Biochemist: This site asks for several kinds of chemistry at once. Greasy side chains on two helices sit beside small serines and a glycine, and the neighbouring loop adds two aromatic rings and two acids. A binder has to cover the grease without stranding the polar groups. The target is a reverse transcriptase zinc-binding domain-containing protein from *Brachypodium distachyon*, and the binder is a nanobody. Residues are numbered sequentially along each chain shown, not by an antibody scheme.

Target: MMNRRHCNRSDNSSCKLCLLNVLEDCDHLFFTCPFSVSCWGSLDIYWDMSMDIRDRVRAAKASFSGPSFIMIFLCAAWHIWKQRNSFIFDRSPPSLSSWFAGFKQELFLLSHRIKENHRSILLAWL

Starting nanobody: DVQLQESGGGLVQAGGSLRLSCAASGSSGDIIIMGWWRQAPGKEREFVARIFVDGPHQLADSVKGRFTISIDSAENTLALQMNRLKPEDTAVYYCFAYGARKYWGQGTQVTVSS

The two are predicted to dock like this:
Amino acid sequence: MMNRRHCNRSDNSSCKLCLLNVLEDCDHLFFTCPFSVSCWGSLDIYWDMSMDIRDRVRAAKASFSGPSFIMIFLCAAWHIWKQRNSFIFDRSPPSLSSWFAGFKQELFLLSHRIKENHRSILLAWL
Amino acid sequence: DVQLQESGGGLVQAGGSLRLSCAASGSSGDIIIMGWWRQAPGKEREFVARIFVDGPHQLADSVKGRFTISIDSAENTLALQMNRLKPEDTAVYYCFAYGARKYWGQGTQVTVSS
């Protein structure tokens, strides 16, 4: 089933929920857009765009010195999406400081769902 | 390709100041992030400061209030003003740039004597 009706765009091929196709269709939004690059860089995450999405994420994970990479990646990407939507629907310009504040707060809340040893490391990194 | 050349390192007394510079040459138009990392003897390379082309900057907690990062867009030069230096700031300082990929300078030694 193609993604249809997200963000009130009918039959939009830029679906966020189709992971492999969305990331290929949304490579700019999440990986190469200067705003998004700034978000990733503030977390010391840098992408090798010569790789496909699976290898790109695996390589970034291997280079990442912090804990819980997949949780951090998904949370950070989600907040990039929220900044995009706020710009489109509320005319709020993207803001690195706003993104970072929202990312930190949500990651802190999510930390209560993981094992104690991993939570301690994550909070120290945060 | 981007080439990074650091300058301005040296020996300074504790409490003193230094200004590091990093000249970027080559196809630098795609650079979005520039910054400084440092590596002390026997330690891992650590983040010091970064600046995003169109605005914000971030500083490591250990240097906030003492270091300032800036870009001279006319000269395509990254600067790090280091004030109130401490012996703990002794390290090799590396210029860093990122756009399509990572670029590192060769490093410049900063030594802070007590």

Where does the starting design sit?

Structural biologist: One caution first: every structure and every verdict on binding here is computed, and no experiment stands behind them. In the model, the binder's I32 and I33 (CDR1) cover the target's P34 and V37. R50 (CDR2) pairs with the acid D44, while F52, P56 and Q58 lie along S38, S42 and L96. From CDR3, F96, Y98 and K102 meet Y46.

Biochemist: The first round changes Q58, at the end of CDR2, to leucine. Should Q58L be considered a downgrade from the incumbent?

Structural biologist: Yes, a large downgrade, by prediction. Q58 rests against the target's S42, whereas L58 can't be placed with confidence, so its contacts can't be read. A likely reason is polarity: leucine offers a serine no hydrogen bond. The incumbent stays as it is.

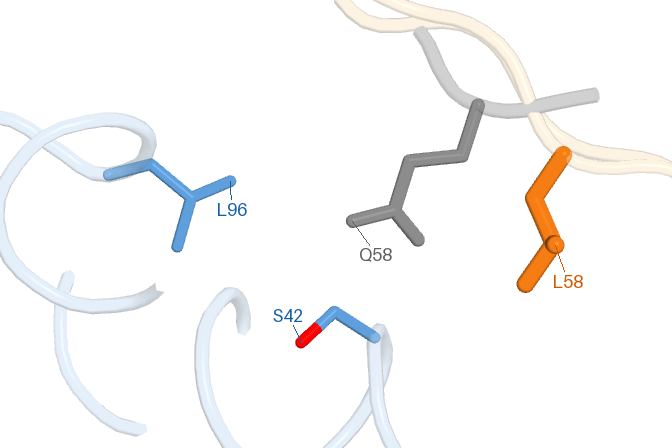
Close-up of Q58L near the target's S42 and L96, with the old side chain in gray, the new one in orange and the target's residues in blue. Throughout, dashed lines are the polar contacts of just the one model drawn; the description keeps to bonds found in a majority of the models.

Biochemist: The next round pairs I32E in CDR1 with A100E in CDR3. Is that pair bad news for binding?

Structural biologist: Yes, very bad news in the predictions. I32 covers P34 and V37, and A100 only grazes W47; neither glutamate gets a trustworthy position. Putting a charge where I32 meets greasy residues probably hurts, but the edits come together, so neither can be blamed alone. Both are dropped.

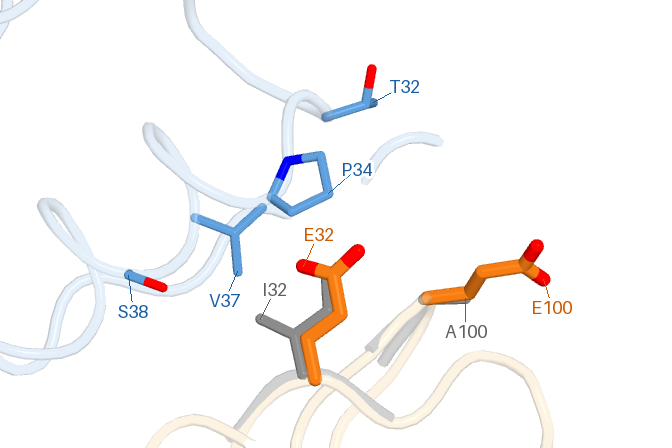
Close-up of I32E and A100E, laid onto the earlier design's pose, with the target's T32, P34, V37 and S38.

Biochemist: Now D54S, in CDR2. How would you characterise its impact on the bound state?

Structural biologist: The bound state is predicted to be stabilised, by a plain margin. D54 has no lasting contact with the target, and S54 just brushes S38. So slight a touch hardly accounts for the gain. Removing a negative charge from a binder that faces acids may help, though that is an inference. S54 is carried forward.

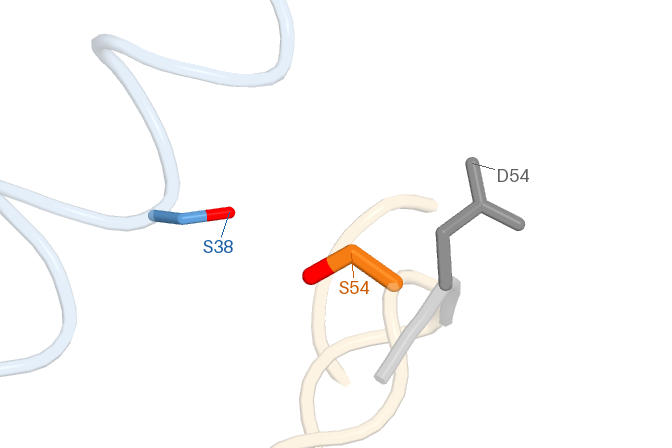
Close-up of D54S beside the target's S38.

Biochemist: A100 comes up again, this time alone, as A100R. Is it a downgrade from the new incumbent?

Structural biologist: No, a plain upgrade, as modelled. A100 lightly touches W47 and M49. R100 packs against M49, and its backbone also hydrogen-bonds with the backbone of M49. The longer side chain probably covers more of the methionine; the hydrogen bond isn't the side chain's doing. R100 joins S54 in the incumbent.

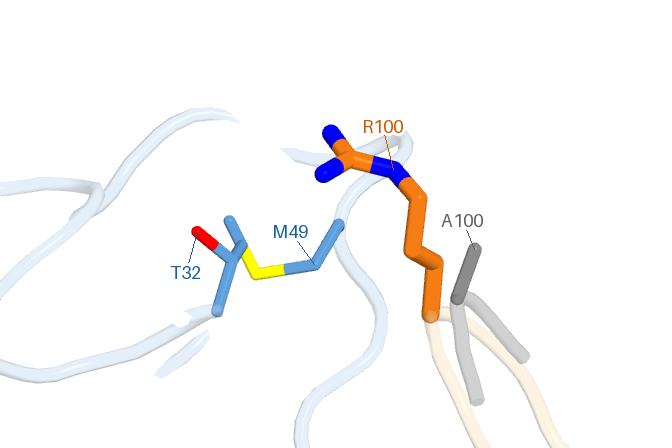
Close-up of A100R with the target's T32 and M49.

Biochemist: Back to position 58, with Q58N. It keeps the amide but is one carbon shorter. Is that bad news for binding?

Structural biologist: Yes, the predicted loss is large. Q58 packs on S42, and N58 scarcely reaches it. Length looks like the issue, since the amide is still there. With the leucine result, this suggests that the position needs both polarity and reach. Q58 stays.

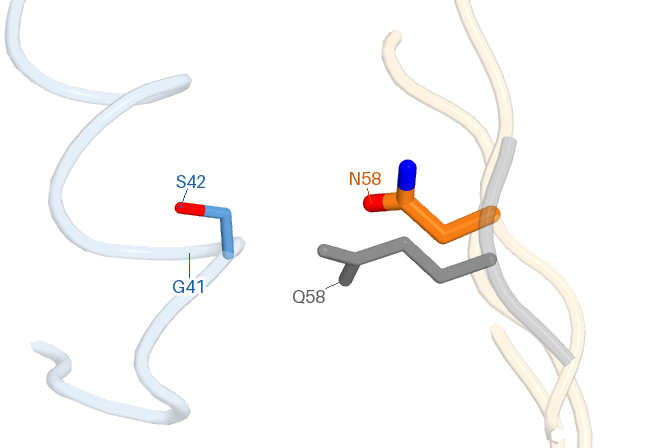
Close-up of Q58N with the target's G41 and S42.

Biochemist: I33L, in CDR1, swaps one greasy side chain for another of the same size. What does it do to the bound state?

Structural biologist: It is predicted to be strongly destabilised. I33 packs on V37, but L33 has no dependable placement. Greasiness and size are unchanged, so the difference presumably lies in shape: isoleucine branches closer to the backbone than leucine does. I33 is kept.

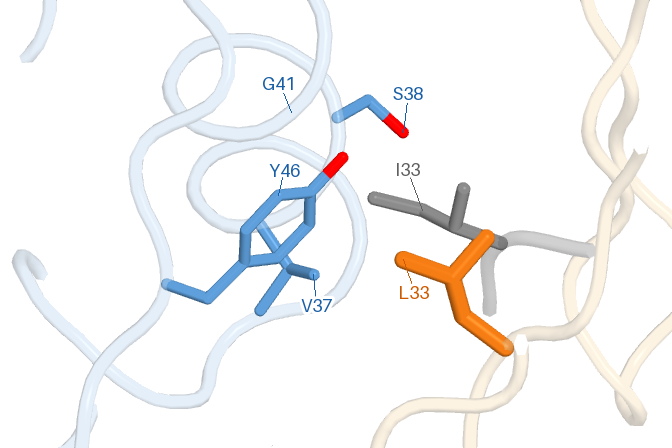
Close-up of I33L with the target's V37, S38, G41 and Y46.

Biochemist: Next is Y98N, in the middle of CDR3. Should we consider it a downgrade?

Structural biologist: Yes, a large one, according to the model. Y98 packs on V37, Y46 and W47, and its side chain hydrogen-bonds to the backbone of W47. N98 keeps only the packing on Y46. Losing the big aromatic ring is the likely cause, and contacts further off go too: R50's hydrogen bond to Y46, F52's packing on G41 and P56's on L96. Y98 remains.

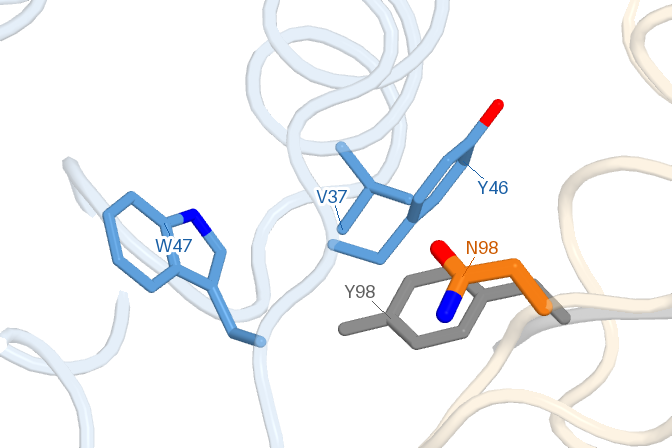
Close-up of Y98N with the target's V37, Y46 and W47.

Biochemist: I32W and R50Q arrive together, one in CDR1 and one in CDR2. Is the combination bad news?

Structural biologist: Yes, and the predicted drop is large. I32 covers P34 and V37. R50 forms a salt bridge with D44, hydrogen-bonds to Y46 and to the backbone of G41, and packs on G41. Neither W32 nor Q50 is placed reliably. Glutamine has no charge with which to answer D44, a plausible part of the loss, but the round doesn't separate the two edits. Neither is adopted.

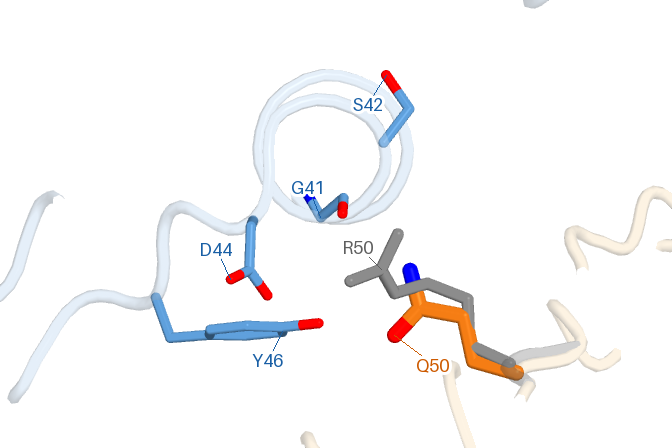
Close-up of R50Q, laid onto the earlier design's pose, with the target's G41, S42, D44 and Y46.

Biochemist: Position 33 again, now I33R. How does the bound state respond?

Structural biologist: It is expected to be much less stable. I33 sits on V37, and the model can't settle R33 anywhere convincing. A charged side chain is a poor match for a valine, so polarity probably matters here as well as shape. The isoleucine stays.

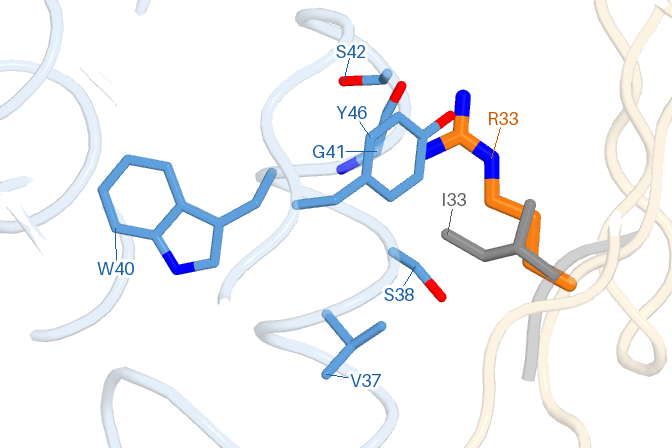
Close-up of I33R, laid onto the earlier design's pose, with the target's V37, S38, W40, G41, S42 and Y46.

Biochemist: Another pair: I32L in CDR1 with V53S in CDR2. Downgrade or not?

Structural biologist: No, a plain upgrade in the predictions. L32 keeps the packing on P34 and V37. V53 has no steady contact, while S53 comes lightly against P34. Nearby, I33 gains packing on Y46, and R50 gains packing on S42 and a hydrogen bond to its backbone; F52 gives up its contact with S42. The gains outnumber the loss, but the credit can't be divided between the edits. Both L32 and S53 go forward.

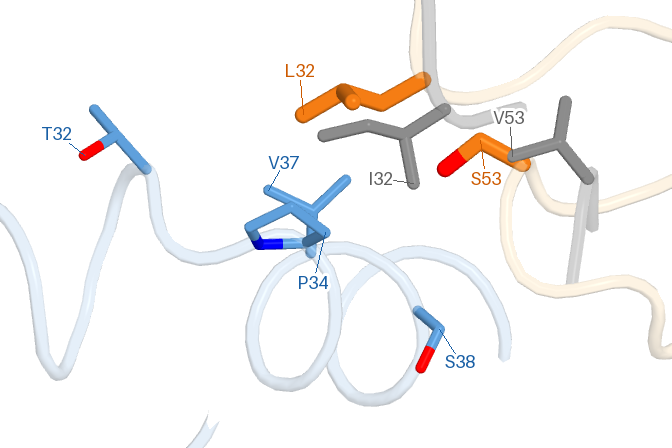
Close-up of I32L and V53S with the target's T32, P34, V37 and S38.

Biochemist: G29S lies earlier in CDR1. Is it bad news for binding?

Structural biologist: Neither good nor bad, as predicted. Neither G29 nor S29 makes a steady contact with the target, which fits a flat result. G29 is retained.

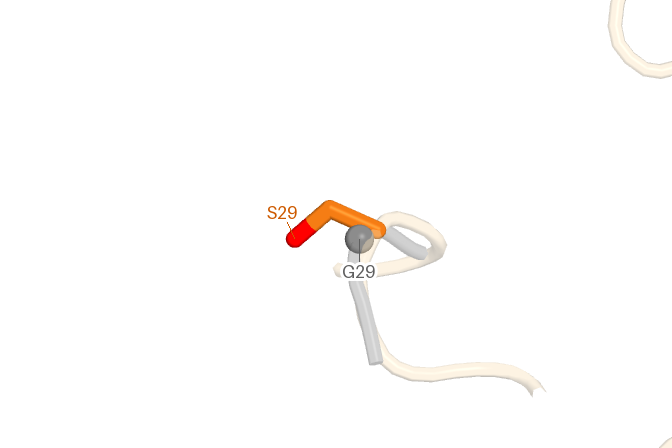
Close-up of G29S, with no target residue close enough to be drawn.

Biochemist: Now I33P together with F96V, from CDR1 and CDR3. What becomes of the bound state?

Structural biologist: It is predicted to be badly destabilised. I33 packs on V37 and Y46, and F96 also packs on Y46; neither replacement has a position worth trusting. Both edits shrink greasy side chains, which may cost cover over Y46, but their shares can't be told apart. The incumbent keeps I33 and F96.

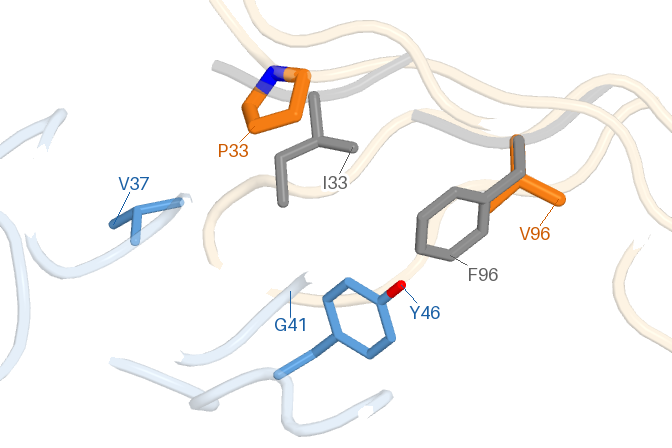
Close-up of I33P and F96V, laid onto the earlier design's pose, with the target's V37, G41 and Y46.

Biochemist: G99A sits between Y98 and R100 in CDR3. Is it a downgrade?

Structural biologist: No, a plain upgrade, by prediction. Yet neither G99 nor A99 has a steady contact with the target, so the contacts don't explain the gain. A99 enters the incumbent.

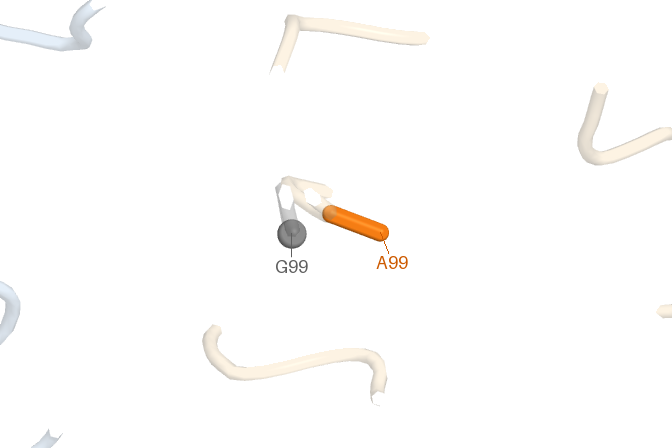
Close-up of G99A, with no target residue close enough to be drawn.

Biochemist: L32F and Y98V are tried together. Is this bad news for the binder?

Structural biologist: Yes, the modelled binding is far weaker. F32 still packs on P34 and V37, as L32 does. V98 keeps Y46 but loses V37, W47 and the hydrogen bond to W47's backbone. The missing tyrosine is the likelier culprit, given Y98N, though the pair doesn't prove it. Both edits are left out.

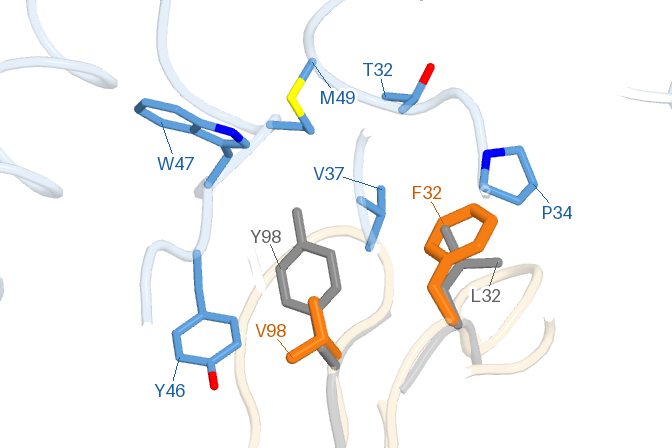
Close-up of L32F and Y98V with the target's T32, P34, V37, Y46, W47 and M49.

Biochemist: F52M replaces an aromatic ring in CDR2 with a flexible, greasy chain. How does the bound state take it?

Structural biologist: Essentially unaltered, the predictions say. F52 packs on S38, G41 and L96; M52 keeps the first two. L96 also loses P56. In exchange, S53 hydrogen-bonds to S38 and to the backbone of P34, and S54's backbone hydrogen-bonds to S38. New polar contacts may offset the lost greasy ones. F52 stays.

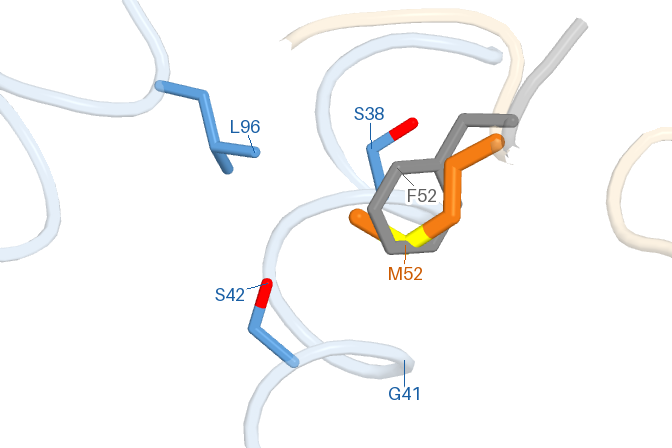
Close-up of F52M with the target's S38, G41, S42 and L96.

Biochemist: L32G strips position 32 of its side chain. Is that a downgrade?

Structural biologist: No, essentially a lateral move, as computed. L32 packs on P34 and V37, while G32 merely grazes V37. S54 moves onto P34, which perhaps compensates. L32 is kept.

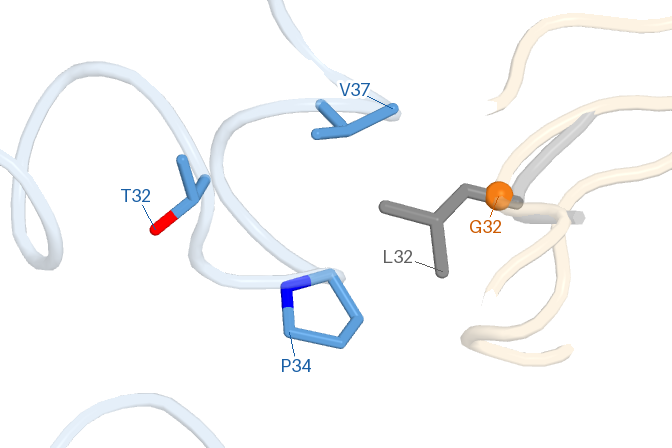
Close-up of L32G with the target's T32, P34 and V37.

Biochemist: And F96L, in CDR3: bad news for binding?

Structural biologist: Neither good nor bad, on the predictions. F96 packs on Y46, and L96 of the binder makes no steady contact. The binder's own W37 packs on Y46 instead, so one aromatic ring may stand in for another. F96 stays.

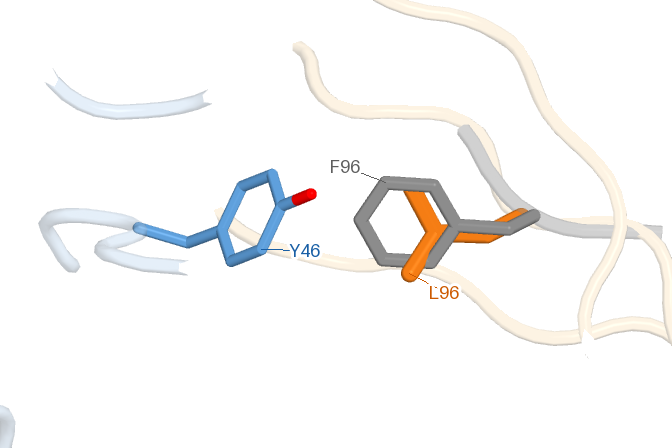
Close-up of F96L with the target's Y46.

Biochemist: Which design finishes on top?

Structural biologist: The one set by the G99A round, carrying I32L, V53S, D54S, G99A and A100R. It is predicted to bind far better than the start, and its modelled interface is confident.

Final nanobody: DVQLQESGGGLVQAGGSLRLSCAASGSSGDILIMGWWRQAPGKEREFVARIFSSGPHQLADSVKGRFTISIDSAENTLALQMNRLKPEDTAVYYCFAYARRKYWGQGTQVTVSS

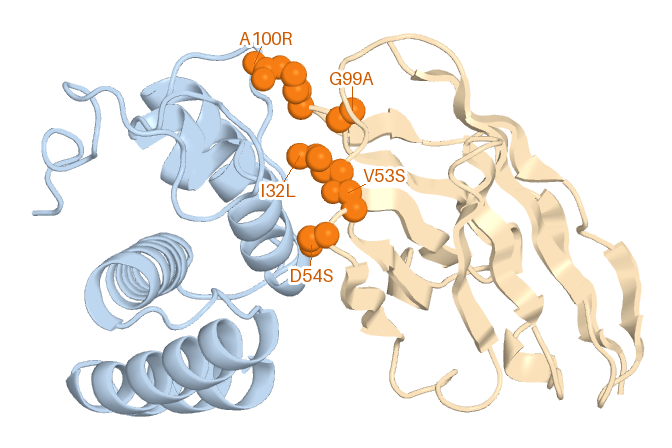
The whole final complex, with the target in pale blue, the binder in pale orange and the side chains that differ from the start as orange spheres.

Biochemist: So what does this target want from a binder?

Structural biologist: The predictions favor a tyrosine at 98, for its ring over V37, Y46 and W47 and its hydrogen bond to W47's backbone; both replacements fare badly, though one comes with a second edit. They favor isoleucine at 33, against V37 and Y46: leucine and arginine each fail alone, and proline fails in a pair. At 58 they favor glutamine, long and polar enough for S42.

R50 looks valuable because it answers D44 and hydrogen-bonds around it, but its only test is tied to I32W. At 100, arginine suits M49; glutamate is doubtful, having been tried only alongside I32E.

Other positions are more forgiving. Phenylalanine at 52 and 96 makes good greasy contacts, yet methionine and leucine, respectively, do about as well. Position 32 accepts leucine or even glycine, so its bulk isn't essential. Serine at 54 is favored over aspartate, and serine at 53 is acceptable in company with L32. A99 helps for reasons the contacts don't show.

What to avoid, then, is charge against V37, a short or greasy side chain facing S42, and anything that gives up the tyrosine at 98.